# Mutational analysis of a minibinder against a YaeF/YiiX amidase

The target is a permuted papain-like amidase of the YaeF/YiiX (C92) family from Apilactobacillus.

Target sequence: MFVLKNGDLLFFRKDSNQLSKAIVNSTSHNKAIQYDHVAIIIYNGKIPYVYEACPKYGVRKTSFINFTKDINSNIDLYRLKTTFNTQKLYKEAESYLGLPYNHSFSPDEPGFYCADFIYESFEHRFFHLIPMQFGPNHTIDNYWKKYYRKIGKKIPLNKPGLNPNDMIKQGSLNLIKANFMIEKVD

Starting binder sequence: MSRMRRLMMYLLIYQKARGISWFISDDEMDKVIDEFADEEGISEEERKILKEEFKSFMKVVEFFRQ

A model of the two together, with the target as the first chain:
């Protein structure tokens, strides 16, 4: 039995294919990018809540109990290696509740995307922004060309940004529990 | 915090205080942006740009809600 703590991060797996998991686990030093979303645990008094910036609802919170009722992704639990001011985290995250999602990921636009919300809520202390890339070897994947054409926005190539997999690569986090939550398939 | 994010937070507070939902008419949006711009000391020319950029952002938000 383990205990959830303020600041614990929920990392949502992009694909939970059994074969892909086995391959990734056996080649751990060469991990493929696995996560497409991140959320954070913040206690409101004694009650744990899941705070997130999600595409459908923007910045919101859900009690942990209610969140566990509709799990549709496999989720790993991570924790910061260092301590932090939990009251300050709470105040920052609360101030952003209700802001819409930033679908362009551009730092020049309002709203938040998932990693951006957490980066801001920790006041930039534990993660750093990196130049955004949209394909391998400084290329732009056709998916992103279509995406930005569809929304009528410039691709924010090389602008400062952050994503769940780079958050993990930066080394400020320990894995606490792989498969902390499992999506229900049947 | 960027000016656009501060404007969005200002609008969020405005909406909560009045109990209004997600959408705002263009006229009401312009009024709120003008109030924000007055408080921030933003020039008439810069607030025109701000209104255009903000409306562009909100179009994308609305696109993904449908």
């Amino acid at each position: 039995m383990f205990v959830l703590k303020n600041g614990d991060l929920l990392f949502f797996r992009k694909d939970s294919n059994q074969l892909s998991k086995a391959i990734v686990n056996s080649t751990s030093h060469n991990k493929a990018i696995q996560y497409d979303h991140v959320a954070i645990i913040i206690y409101n008094g004694k009650i744990p809540y899941v705070y997130e910036a999600c595409p459908k609802y923007g910045v919101r919170k859900t009690s942990f109990i209610n969140f566990t009722k509709d799990i549709n992704s496999n989720i790993d639990l991570y924790r910061l290696k260092t301590t932090f001011n939990t009251q300050k985290l709470y105040k920052e995250a609360e101030s952003y509740l209700g802001l819409p999602y930033n679908h362009s990921f551009s730092p020049d636009e309002p709203g938040f995307y998932c990693a951006d919300f957490i980066y801001e809520s920790f006041e930039h202390r534990f993660f750093h922004l990196i130049p955004m890339q949209f394909g391998p070897n400084h290329t732009i994947d056709n998916y992103w060309k279509k995406y930005y054409r569809k929304i009528g926005k410039k691709i924010p190539l090389n602008k400062p940004g952050l994503n769940p997999n780079d958050m993990i690569k930066q080394g400020s986090l320990n894995l606490i529990k792989a498969n902390f939550m499992i999506e229900k398939v049947d | 915090m960027s000016r656009m994010r501060r404007l969005m937070m200002y609008l969020l507070i405005y909406q909560k205080a009045r109990g209004i939902s997600w959408f705002i008419s263009d006229d009401e949006m312009d009024k709120v942006i003008d109030e924000f711009a007055d408080e921030e000391g933003i020039s008439e020319e810069e607030r025109k740009i701000l209104k255009e950029e903000f409306k562009s952002f909100m179009k994308v938000v609305e696109f993904f809600r449908q």

All structures and binding effects described here are computational predictions, and none has been measured experimentally.

## F57N+V60A

Introduced into the starting sequence, F57N+V60A produces a large loss in predicted binding. In binder helix 3, Phe57 originally rests on target Pro100, Glu109 and Pro110, and Val60 on target His103, Ile151 and Lys153. The variant cannot be placed reliably on the target, perhaps because both mutations remove nonpolar surface.

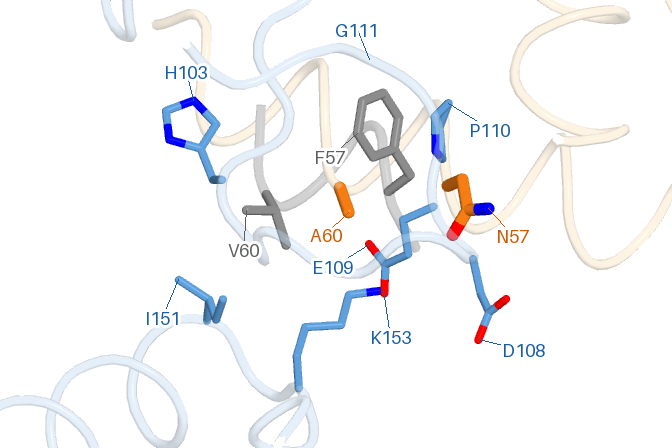
F57N+V60A near target His103, Pro110 and Ile151, with old side chains gray, new ones orange and target residues blue. Each close-up shows one of several predicted models, with close polar atoms joined by dashes; the text counts only contacts that most of the models share.

## L12V+W22F

Under L12V+W22F, predicted affinity moves upward. In binder helix 1, Val12 keeps leucine's contact with target Gly98 and adds Leu99, while loop residue 22 makes no persistent contact before or after. The added contact may help, although neither mutation is tested alone. This variant becomes the parent sequence.

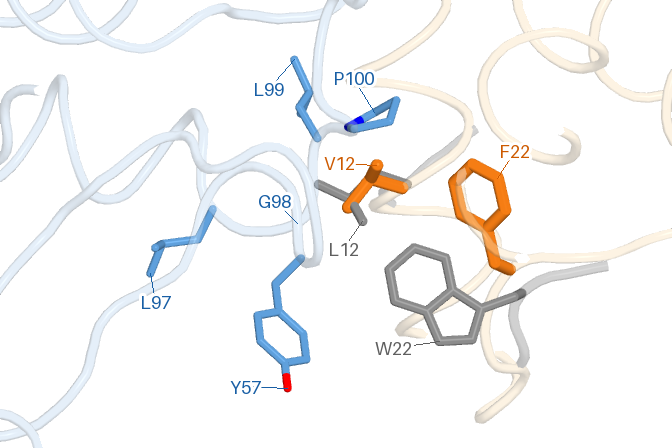
L12V+W22F, shown with target Leu97, Gly98, Leu99 and Pro100.

## R5K+M9R

R5K+M9R seems to diminish predicted affinity sharply. Binder Arg5 hydrogen-bonds to the backbone of target Pro110 and Gly111, lies against Phe112, and forms salt bridges with Asp116 and Glu120. Lysine retains only Phe112 and Asp116. At binder position 9, arginine gains a hydrogen bond to target Ser95 but gives up methionine's contact with Tyr96. Together, these losses may loosen helix 1 in this background.

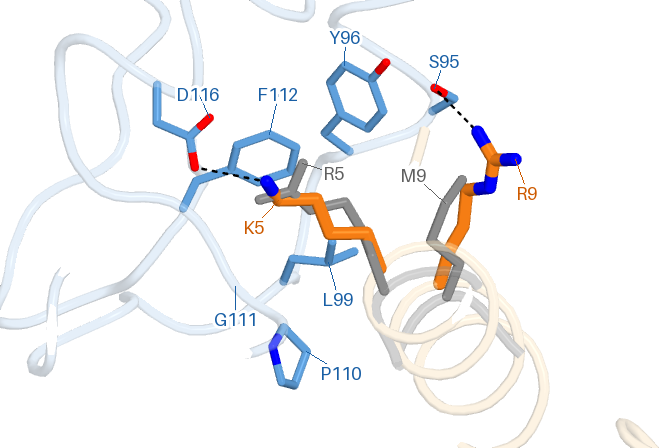
R5K+M9R beside target Ser95, Tyr96, Phe112 and Asp116.

## M9F+F64T

M9F+F64T: a much worse binder by prediction. The binder adopts a different pose, in which Phe9 meets target Tyr96, Phe112 and Glu120, leaving Ser95 and Leu99. Binder Thr64 loses the site that phenylalanine occupies on target His103, Tyr147 and Ile151, and only grazes target Lys56 and Tyr57. Either mutation could drive the rearrangement.

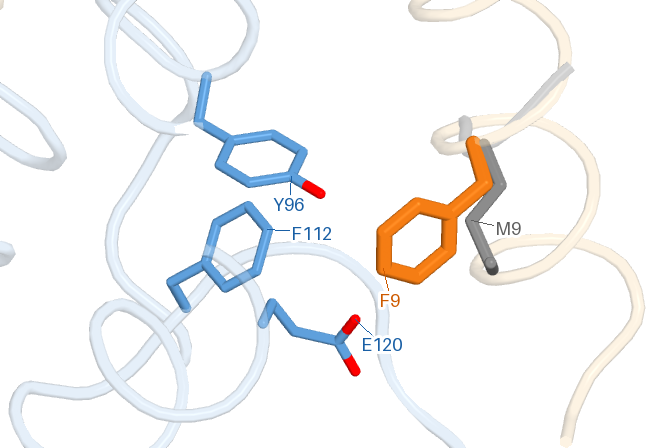
M9F near target Tyr96, Phe112 and Glu120, with the old binder superposed on the new pose.

## R5M+V12F

In this model, R5M+V12F appears to leave the binder far worse at binding the target. Binder Met5 lies against target Pro110, Gly111 and Phe112 but lacks arginine's hydrogen bonds and salt bridges, suggesting that positive charge matters here. Binder Phe12 keeps valine's partners, yet Met9 separates from target Ser95 and Tyr96, so the added bulk may also contribute.

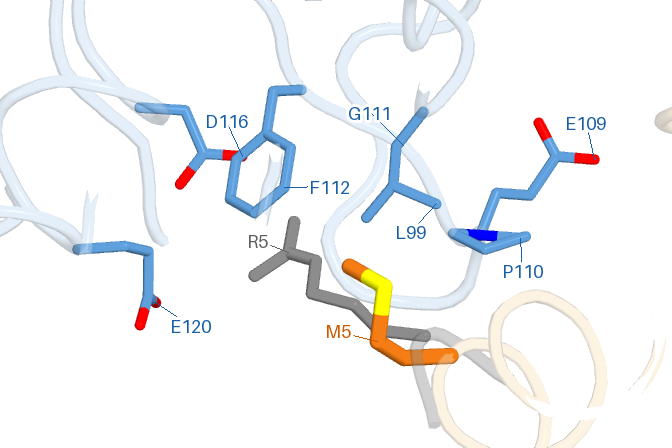
R5M with target Gly111, Phe112, Asp116 and Glu120.

## M8G+E53R

The M8G+E53R variant's predicted affinity rises above that of the parent sequence. Binder Gly8 surrenders most of methionine's packing against target Leu99, Pro100 and Pro110. Binder Arg53 hydrogen-bonds to the backbone of target Asp108, whereas glutamate has no stable partner. Binder Met4 also gains target Asp108 and Glu109, and binder Phe54 reaches Pro110. Removing bulk and reversing a charge may together let this acidic loop settle closer. Both mutations are carried forward.

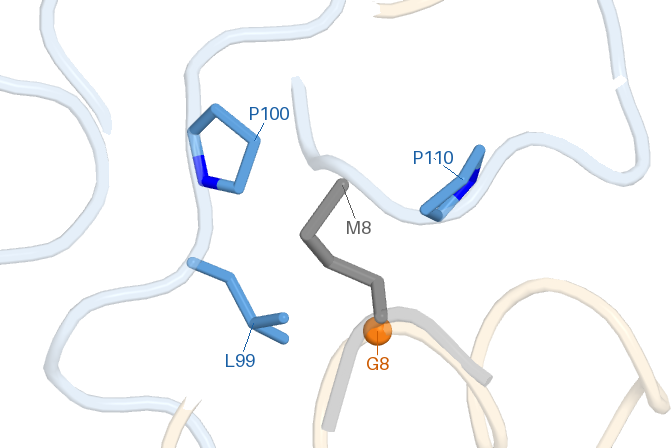
M8G opposite target Leu99, Pro100 and Pro110.

## G8W+F63Y

Introduced into the parent sequence, G8W+F63Y produces a large loss in computed binding. Binder Trp8 covers target Leu99, Pro100 and Pro110, but binder Met4 loses Asp108 and Glu109, and binder Val12 loses Leu99. The indole may therefore hold its neighbours away from the target. At binder position 63, tyrosine keeps target Ile151 but loses Lys150, another possible cost.

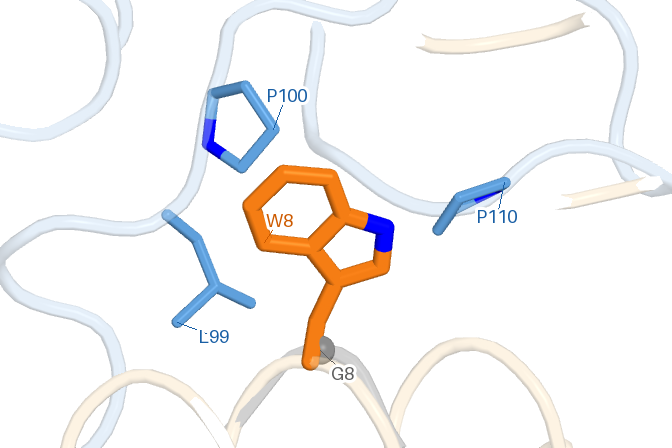
G8W opposite target Leu99, Pro100 and Pro110.

## G8Q+R53E+V60I

Under G8Q+R53E+V60I, modelled affinity moves steeply downward. Binder Gln8 reaches target Pro100 and Pro110, while Glu53 forfeits the hydrogen bond to target Asp108 and Ile60 loses target Ile151. Binder Met4 also leaves Asp108. Restoring a side chain at position 8 and a negative charge at 53 plausibly undoes the earlier gain, though V60I may share responsibility.

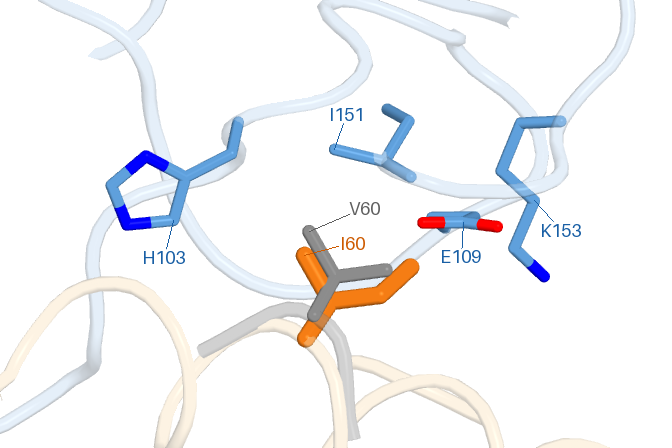
V60I among target His103, Glu109, Ile151 and Lys153.

## F57Y+F64W

F57Y+F64W seems to diminish predicted affinity. Binder Tyr57 adds hydrogen bonds to the backbone of target Pro100, Tyr101 and Gly111, and binder Trp64 keeps phenylalanine's partners. Elsewhere, binder Arg5 gains a backbone bond to target Pro110 but loses its salt bridge with Glu120. The new bonds may not repay the cost of burying a hydroxyl and accommodating larger side chains.

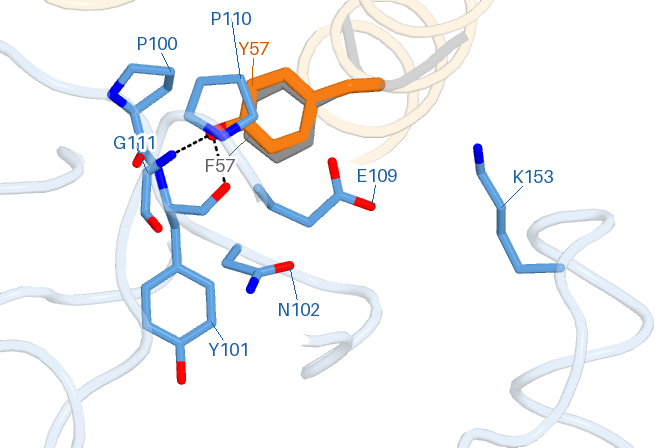
F57Y with target Pro100, Tyr101, Pro110 and Gly111.

## M1Y+M9A+F57W

M1Y+M9A+F57W: a far weaker predicted binder. In the parent sequence, Met1 and Met9 share target Tyr96, and Phe57 sits between target Pro100 and Pro110. No dependable pose emerges for the variant, so lost packing at position 9 and crowding at 57 remain conjectures.

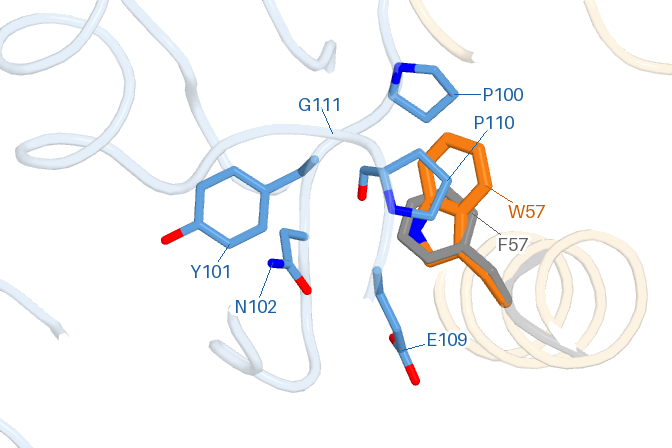
F57W with target Pro100, Asn102, Glu109 and Pro110.

## F57L+F64R

In this model, F57L+F64R appears to leave the binder much worse at binding. The mutations remove the aromatic rings that meet the target's Pro100 and Pro110 and its His103, Tyr147 and Ile151 patch. The complex is too uncertain to assign new contacts, but the result suggests that helix 3 depends on at least one of these rings.

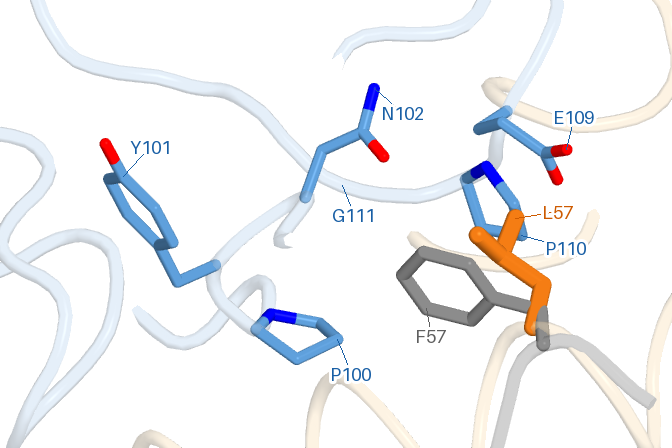
L57 of the F57L variant superposed on the earlier pose, near target Pro100, Glu109 and Pro110.

## M9F+R53Q+F63I

The M9F+R53Q+F63I variant's predicted affinity sinks far below that of the parent sequence. Binder Phe9 only brushes target Ser95 and Leu99 and loses Tyr96, Gln53 lacks the bond to target Asp108, and Ile63 scarcely reaches target Lys150 and Ile151. All three sites lose contact, so none can be singled out.

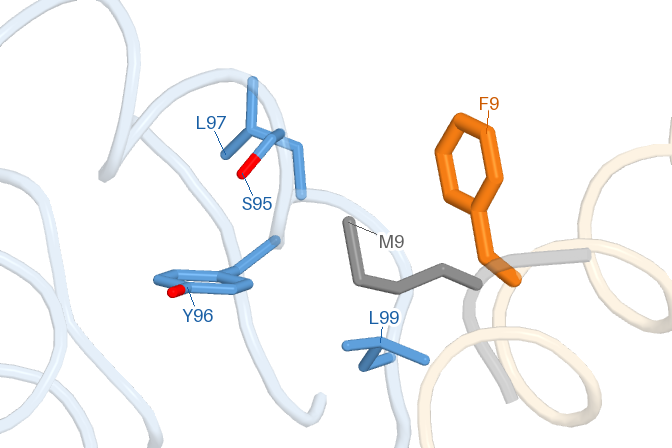
M9F beside target Ser95, Tyr96 and Leu99.

## R5K+V12L+Q15S

R5K+V12L+Q15S seems to enhance predicted affinity. Binder Lys5 loses the salt bridge to target Glu120 but keeps Gly111, Phe112 and Asp116, and adds a hydrogen bond to the Glu109 backbone. The restored binder Leu12 adds target Tyr96, while position 15 has no lasting contact in either form. Binder Ser2 and the Met4 backbone now hydrogen-bond to target Asp108. The contrast with R5K+M9R suggests that lysine's fit depends on the surrounding sequence. All three mutations enter the parent sequence.

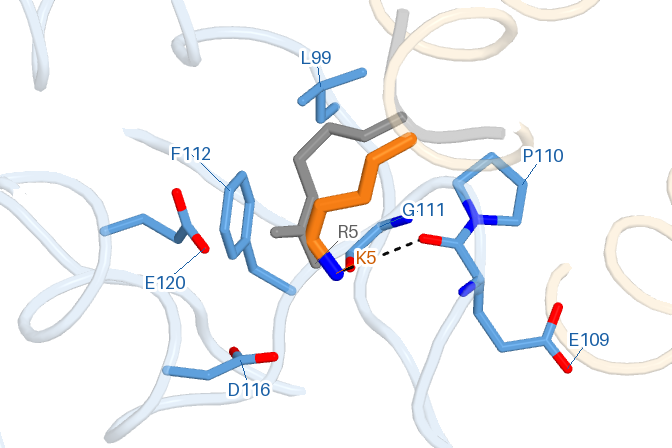
R5K with target Glu109, Gly111, Phe112 and Asp116.

## M9R+L12V+F23L

Introduced into the parent sequence, M9R+L12V+F23L produces a loss in predicted binding. Binder Arg9 hydrogen-bonds to target Ser95 but leaves Tyr96 and Leu99, and binder Val12 also loses Tyr96. Binder residue 23 remains uninvolved, although Phe22 loses target Leu99 and Lys16 its bond to the target Leu97 backbone. Thinner coverage of Tyr96 and Leu99 is a likely explanation.

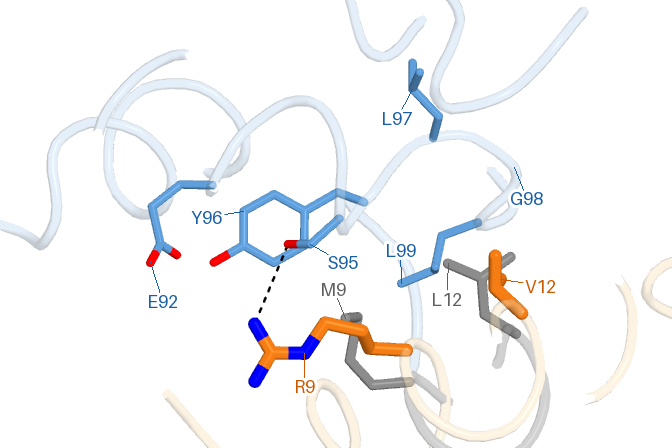
M9R+L12V along target Ser95, Tyr96, Gly98 and Leu99.

## M9R+R53K

Under M9R+R53K, predicted affinity does not move appreciably. Binder Arg9 loses target Leu99 but bonds to Ser95 and, unlike in the earlier M9R variants, retains Tyr96. Binder Lys53 keeps arginine's salt bridge with target Asp108 without the backbone hydrogen bond. Preserving Tyr96 packing and the charge pair may explain the tolerance. The parent sequence is retained.

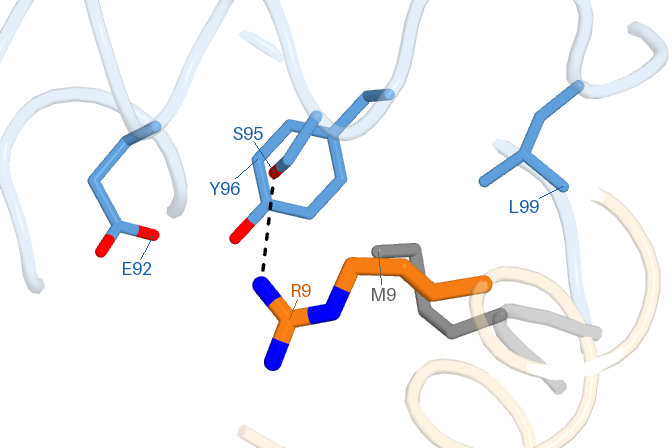
M9R near target Glu92, Ser95, Tyr96 and Leu99.

## R5K+M8G+Q15S+W22F+E53R

The best design overall carries these five mutations, with position 12 returned to leucine. Its interface is modelled with confidence, and it is predicted to bind far better than the starting sequence.

Final binder sequence: MSRMKRLGMYLLIYSKARGISFFISDDEMDKVIDEFADEEGISEEERKILKERFKSFMKVVEFFRQ

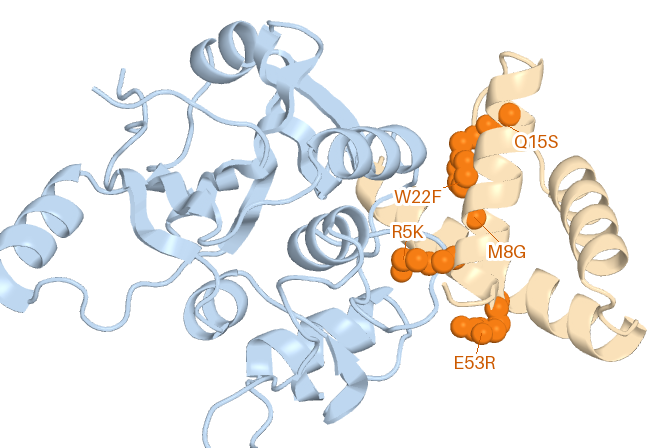
The final complex, with the target pale blue, the binder pale orange and side chains that differ from the start as orange spheres.

On binder helix 1, the predictions favor a positive side chain at position 5, facing target Asp116, and flexible nonpolar residues such as Met9 and Leu12 over target Tyr96 and Leu99. The choices between lysine and arginine at 5, and leucine and valine at 12, appear to depend on context. Glycine at 8 is favored in combination with a positive residue at 53, near target Asp108.

On binder helix 3, they favor Phe57 against target Pro100 and Pro110, with Val60, Phe63 and Phe64 covering the target surface around His103, Tyr147, Lys150 and Ile151. They disfavor variants that neutralize position 5 or 53, restore bulk at 8, place phenylalanine at 9, or replace these helix 3 phenylalanines, even with other aromatics. Because every variant combines mutations, each positional preference remains an inference.